User: The target is hypoxia-inducible factor-proline dioxygenase.

Target sequence: MVACYPGNGTGYVKHVDNPSHDGRCITCIYYLNKNWTEEHGGVLRIFPEGKSYVADVQPLFDRLLFFWSDRRNPHEVQPSYSSRYAITVWYFDAAERAEAKRTCASVSVLTENNCTGQRG

Starting nanobody sequence: DVQLVESGGGLVQAGGSLRLSCAASGFTSDNLPMYWGRQAPGKGREWVSGIVLLIGFIYYASSVKGRFTISRDNAKNTLYLQMNNLKPEDTALYYCATTEFVFTPGSLAYAYWGQGTQVTVSS

Folding the sequences together gives this model.
Amino acid sequence: MVACYPGNGTGYVKHVDNPSHDGRCITCIYYLNKNWTEEHGGVLRIFPEGKSYVADVQPLFDRLLFFWSDRRNPHEVQPSYSSRYAITVWYFDAAERAEAKRTCASVSVLTENNCTGQRG
Amino acid sequence: DVQLVESGGGLVQAGGSLRLSCAASGFTSDNLPMYWGRQAPGKGREWVSGIVLLIGFIYYASSVKGRFTISRDNAKNTLYLQMNNLKPEDTALYYCATTEFVFTPGSLAYAYWGQGTQVTVSS
Repeated sequence: MVACYPGNGTGYVKHVDNPSHDGRCITCIYYLNKNWTEEHGGVLRIFPEGKSYVADVQPLFDRLLFFWSDRRNPHEVQPSYSSRYAITVWYFDAAERAEAKRTCASVSVLTENNCTGQRG
Repeated sequence: DVQLVESGGGLVQAGGSLRLSCAASGFTSDNLPMYWGRQAPGKGREWVSGIVLLIGFIYYASSVKGRFTISRDNAKNTLYLQMNNLKPEDTALYYCATTEFVFTPGSLAYAYWGQGTQVTVSS
């Protein structure tokens, strides 16, 4: 998935990628933003489950990021003040994914990443 | 609690080899990312190599690529660093590390660290 956040102060609200056992186990993000500075904002803020710290990741050019896709890593994108580009790839747990697809097979129209009706 | 105990450091001649080990315990998951960092005298910590066994991801700093090999024995929960063709600039305190939640290749943020094992490469 390729994402662009406009530089008009747009961000993304705190969420979990896989809150409902859709099979995603690891979120991998690759950032494309050359010459990104602190003034540009757009920090990915991760709130690791049960920890007193937050993990702030600037979306710097050529930065690769991995984190657990489930409820261990609620995260948000803070307001961006320049165009912010990222590529997201998900790794699936085979057993969980097969179970999620079996459950969704009784429903004829579902998106590839929203089998459980998740809204990101 | 997560515990990381490094071993295998020592004094070696330039061009020599060493194998570092990191015994890991207290993990809640066998699939945590693990990696090596190092700190030379008077320098900041430097990321060396990492492994995420679950997805087969292995990464090396450009300064050690081709000379160092990371591996992990998941049954023993032990991380290894095979260091070949050692150079004086490889002299450092070598740390084993892991993260529970987030992993960024080339970054040392948010990691649990061991006490380290000293590697000294003489010319």

Model: All structures and binding effects here are a model's predictions, with nothing measured in an assay.

User: What does I55W do in the binder's CDR2?

Model: The starting design has no reliable pose, so the partners of Ile55 are unknown. The mutation is predicted to weaken binding. The candidate with the bulkier tryptophan cannot be placed reliably either, so contacts offer no explanation.

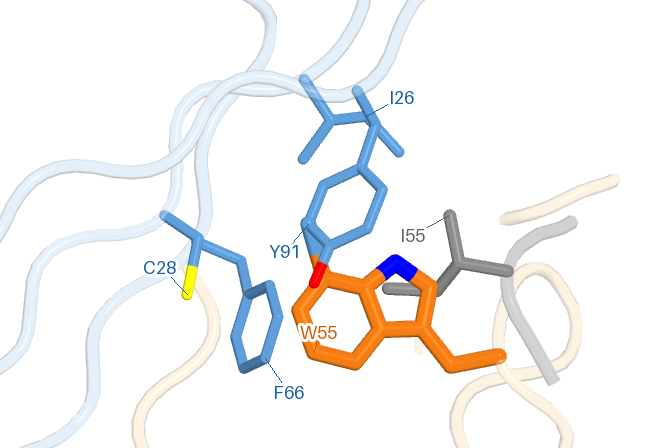
I55W, with the old side chain in gray, the new one in orange, and target Ile26, Cys28, Phe66 and Tyr91 in blue. Each close-up shows one of several predicted models, with close polar atoms joined by dashes; a bond that most other predictions lack is treated as absent in the text.

User: And F103R, in CDR3?

Model: What Phe103 touches is also uncertain. Trading its ring for a positive charge is predicted to impair binding. The pose stays unresolved, so a need for a nonpolar group here is only a guess.

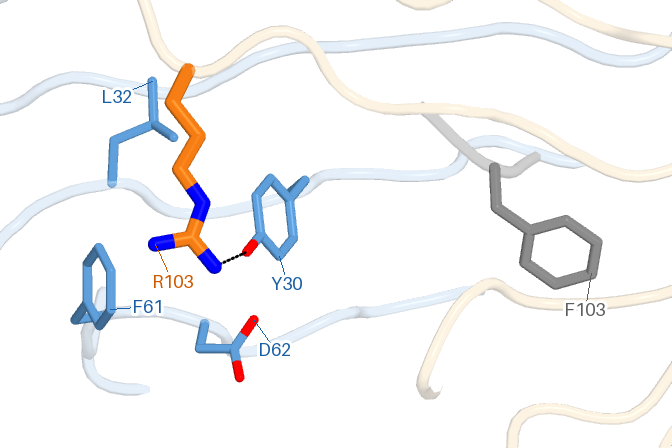
F103R with target Tyr30, Leu32, Phe61 and Asp62, the old binder laid onto the new pose.

User: What about T104W, next door?

Model: Thr104 has no dependable contacts. Predicted binding is essentially unchanged, and the much larger side chain does not settle the pose. The start remains the running best.

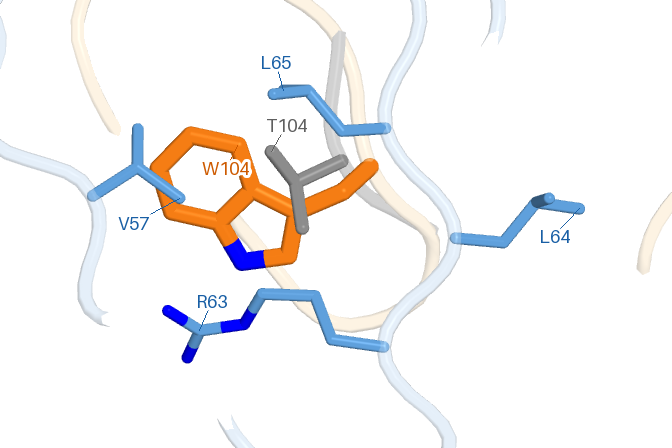
T104W with target Val57, Arg63, Leu64 and Leu65.

User: How does E100W, also in CDR3, fare?

Model: No partner can be assigned to Glu100 in the start. Tryptophan here is predicted to weaken binding. It removes a negative charge and adds bulk, but without a trustworthy pose either could be responsible.

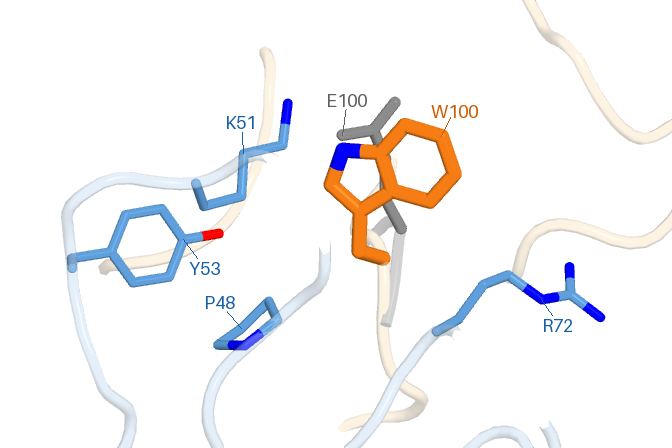
E100W with target Pro48, Lys51, Tyr53 and Arg72.

User: What happens with T104N?

Model: The surroundings of Thr104 are undefined, and asparagine is predicted to impair binding. The placement is still doubtful. Since tryptophan is tolerated, added polarity may matter more than size.

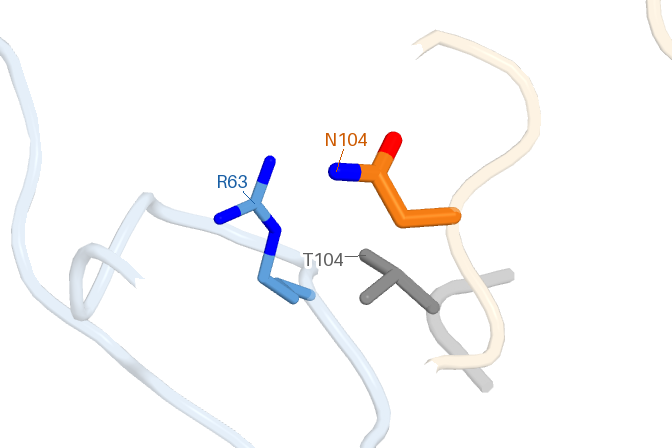
T104N with target Arg63, the old binder superimposed on the new pose.

User: How about I55P+F57N+Y110Q, across CDR2 and CDR3?

Model: Ile55, Phe57 and Tyr110 all lack reliable contacts. Together the mutations are predicted to weaken binding, again without a clear pose. They remove hydrophobic surface, and proline restricts the backbone, but no single change can be blamed.

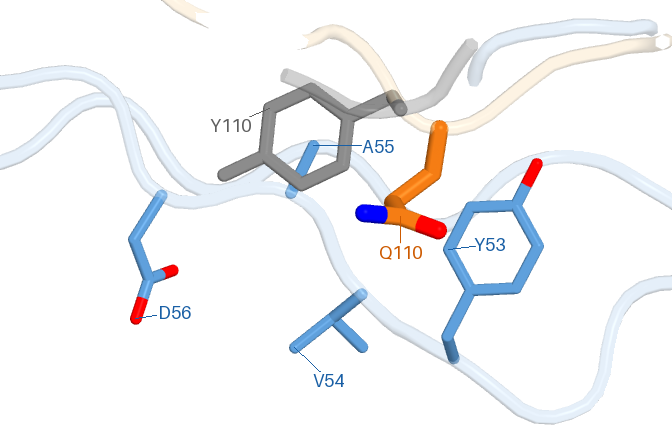
Y110Q with target Tyr53, Val54, Ala55 and Asp56.

User: And F101L+F103Y+P105I, all in CDR3?

Model: The partners of Phe101, Phe103 and Pro105 are unknown. This combination is predicted to impair binding. It drops a ring, adds a hydroxyl and frees the backbone of a proline, and the uncertain pose cannot show which matters.

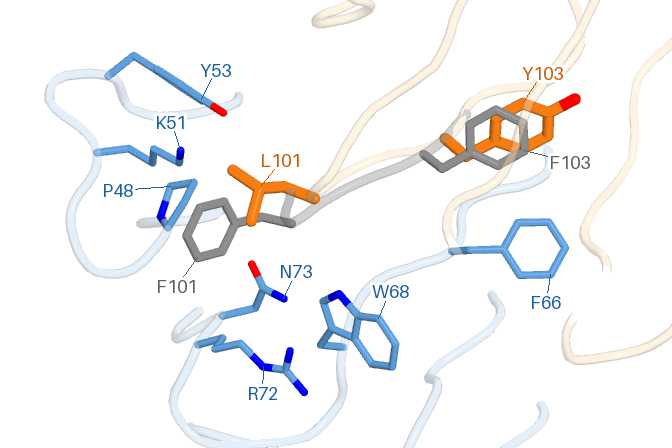
F101L+F103Y with target residues including Pro48, Lys51, Phe66 and Trp68.

User: What does E100I do?

Model: Glu100 still has no assignable partner. Isoleucine is predicted to weaken binding, and the pose remains unsettled. Two differently sized nonpolar replacements both do worse, which suggests that the charge is useful.

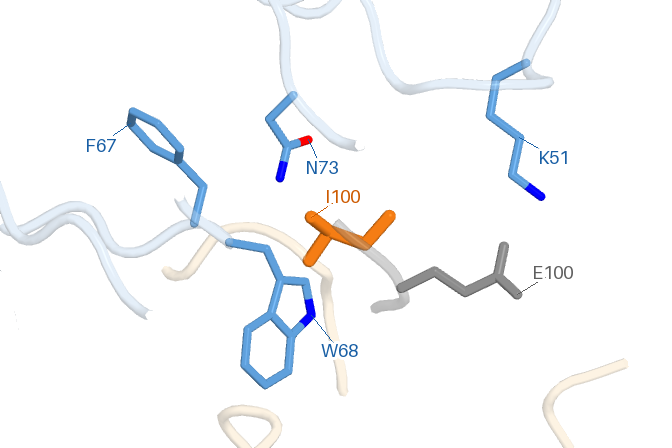
E100I with target Lys51, Phe67, Trp68 and Asn73.

User: What about F101G+V102I+T104I, in CDR3?

Model: Phe101, Val102 and Thr104 have no dependable contacts in the start. The combination is predicted to strengthen binding, and this candidate becomes the running best.

A credible pose now appears. The binder's Gly101 forms a backbone-to-backbone hydrogen bond with target Trp68, Ile102 rests against target Ile46, and Ile104 meets target Val57, Arg63 and Leu65. The isoleucines plausibly suit these largely nonpolar strand residues, while glycine may let the backbone approach. The credit belongs to the set as a whole.

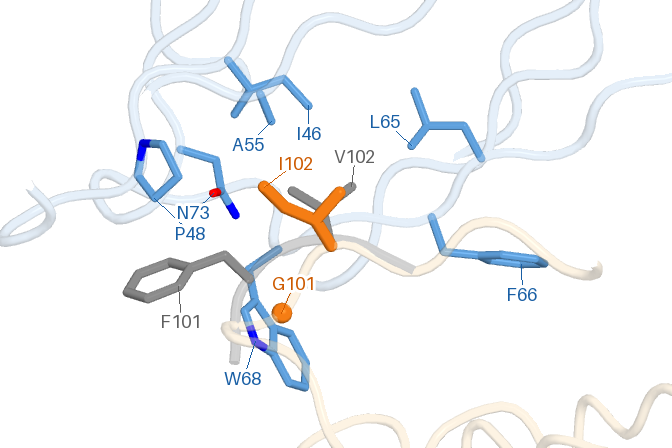
F101G+V102I with target residues including Ile46, Leu65, Phe66 and Trp68.

User: On that running best, what does I104Y do?

Model: Ile104 lies against target Val57, Arg63 and Leu65. Tyrosine is predicted to impair binding, and the binder can no longer be placed reliably. A compact aliphatic side chain probably fits this patch better than a long ring with a polar tip.

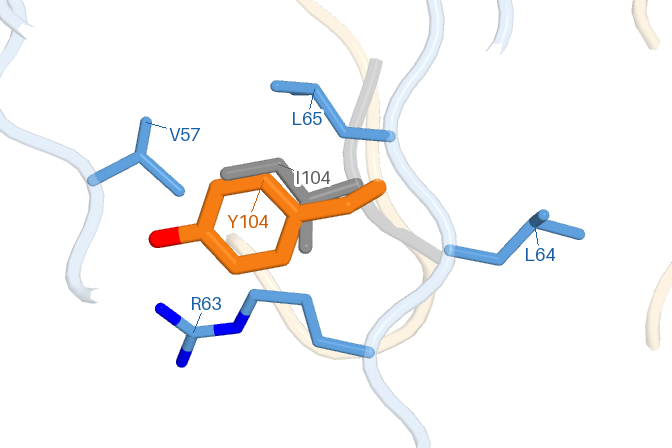
I104Y with target Val57, Arg63, Leu64 and Leu65.

User: And N31W, in CDR1?

Model: Asn31 only grazes target Trp68. The mutation is predicted to leave binding about the same and is not kept. Trp31 reaches target Ile26, Phe66 and Trp68, but the binder's Leu54 loses contact with Ile26 and Trp68. One hydrophobic group seems to replace another on the same surface.

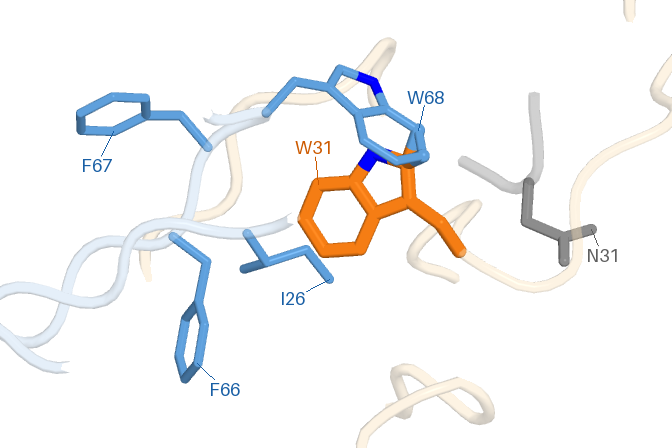
N31W with target Ile26, Phe66, Phe67 and Trp68.

User: How does G101R fare?

Model: Gly101 offers just its backbone hydrogen bond to target Trp68. Arginine is predicted to improve binding and is carried forward.

Arg101 keeps that bond and lies along the target's loop residues Pro48, Lys51 and Arg72. It forms a salt bridge with target Glu49, hydrogen-bonds to that residue's backbone, and adds a backbone hydrogen bond to target Asn73. Elsewhere, the binder's Glu100 gains a backbone hydrogen bond to Trp68, while Ile104 slips off target Val57 and Arg63. Reaching the polar loops apparently outweighs both that loss and the nearby positive charge of Lys51.

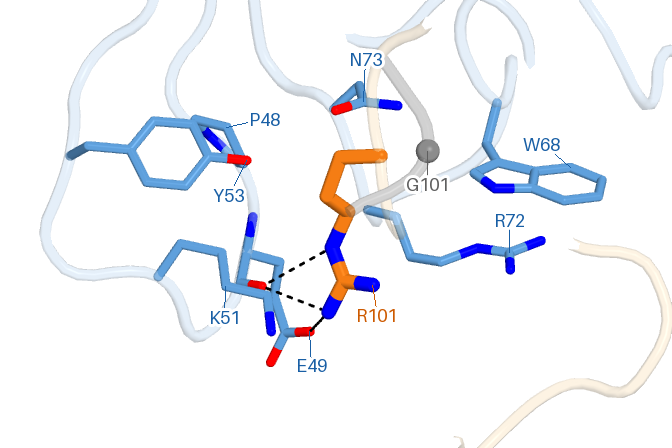
G101R with target residues including Glu49, Lys51, Trp68 and Arg72.

User: What happens with E100W+I102N+P105L?

Model: Glu100 sits against target Lys51, forming a salt bridge, and has its backbone hydrogen bond to target Trp68. Ile102 touches target Ile46, and Pro105 touches target Leu64 and Phe66. These mutations are predicted to weaken binding severely, and no reliable pose survives. Losing a charge pair, putting an amide on a nonpolar contact and loosening the loop could each contribute.

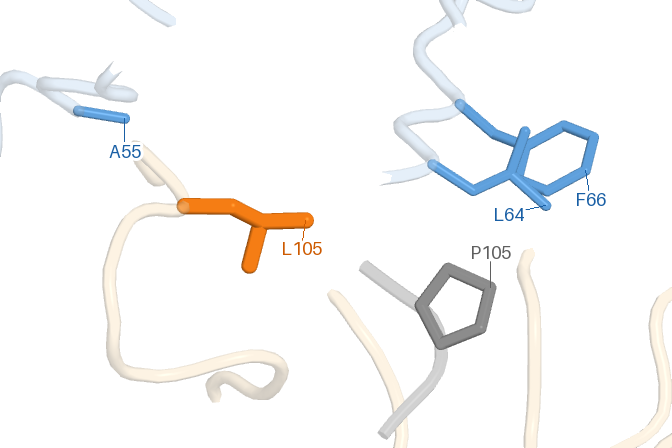
P105L with target Ala55, Leu64 and Phe66, the variant laid onto the earlier design's pose.

User: What about I55Y, in CDR2?

Model: Ile55 nestles against target Phe66 and Tyr91. The swap is predicted to impair binding. Tyr55 keeps Tyr91 but exchanges Phe66 for target Ile26, and the binder's Leu54 loses target Trp68. Given the tryptophan result at this position, a large aromatic side chain may be hard to accommodate.

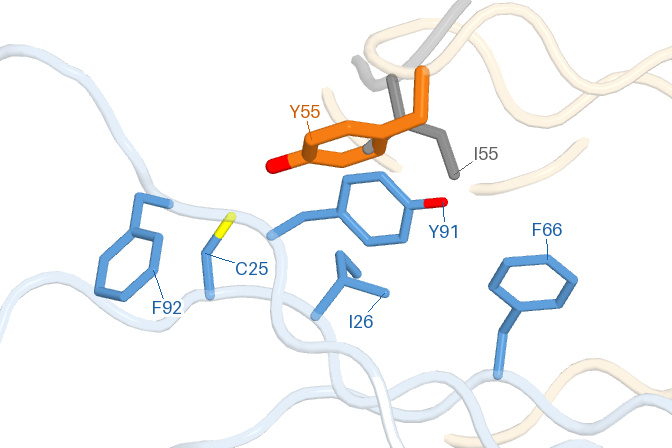
I55Y with target residues including Ile26, Phe66 and Tyr91.

User: And Y110V, in CDR3?

Model: Tyr110 leans on target Tyr53 and Ala55. Valine is predicted to strengthen binding, giving a new running best.

Val110 itself makes no consistent target contact. In CDR1, however, Ser29 gains a backbone hydrogen bond to target Arg72, and Asp30 gains a salt bridge with Arg72 and a backbone hydrogen bond to target Trp68. The binder's Glu100 loses its packing against target Lys51 and its bond to Trp68, and Arg101 loses its salt bridge with target Glu49. The benefit looks indirect: a smaller residue may let the binder shift so that CDR1 engages.

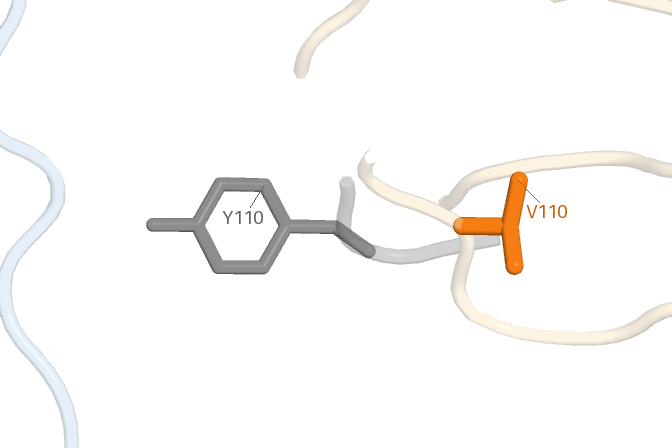
Y110V, with the old binder laid onto the new pose and no target residue near enough to draw.

User: What does R101G do in this setting?

Model: Arg101 hydrogen-bonds to the backbones of target Glu49 and Arg72, lies against Arg72 and sits near target Lys51. It also has backbone hydrogen bonds with target Trp68 and Asn73. Returning to glycine is predicted to impair binding greatly. Of those contacts only the Trp68 bond remains, and the binder's Leu54 loses target Ile26. The arginine probably anchors the binder to the loops even without its salt bridge.

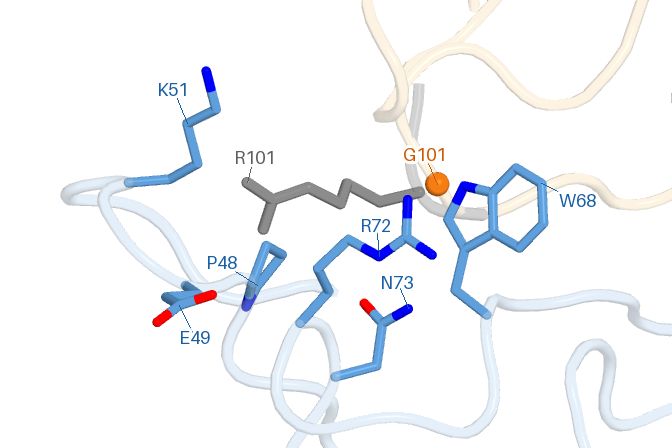
R101G with target residues including Glu49, Trp68, Arg72 and Asn73.

User: Which candidate is best overall?

Model: It is the one carrying F101R+V102I+T104I+Y110V, a set predicted to improve binding greatly over the start. Confidence in its modelled interface is moderate.

Final sequence: DVQLVESGGGLVQAGGSLRLSCAASGFTSDNLPMYWGRQAPGKGREWVSGIVLLIGFIYYASSVKGRFTISRDNAKNTLYLQMNNLKPEDTALYYCATTERIFIPGSLAVAYWGQGTQVTVSS

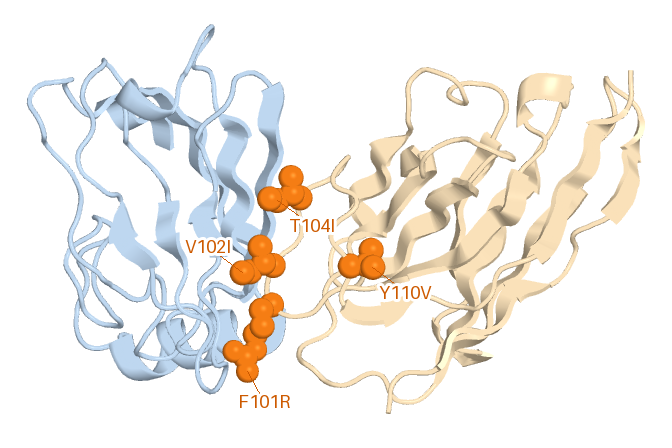
The whole final complex, with the target pale blue, the binder pale orange and side chains that differ from the start as orange spheres.

User: What does this target want from a binder?

Model: The predictions favor hydrophobic cover over the target's strands. In CDR3, Ile102 meets target Ile46, Ile104 meets target Val57, Arg63 and Leu65, and Pro105 meets target Leu64 and Phe66. Phe103 both rests on target Phe66 and pairs with its backbone. From the other binder loops, Leu32, Val52, Leu54, Ile55 and Phe57 cover the surface around target Ile26, Phe66, Trp68 and Tyr91.

At the target's loops, they favor charged side chains: arginine at binder position 101 for hydrogen bonds to the Glu49 and Arg72 backbones, and acidic residues at 100 and 30 for salt bridges with Lys51 and Arg72, respectively. At 110, the smaller valine is preferred to tyrosine.

They disfavor large aromatics at binder position 55, nonpolar residues at 100, glycine in place of arginine at 101, arginine at 103, and asparagine or tyrosine at 104. Added bulk that displaces an existing contact, as at 31, brings no predicted gain.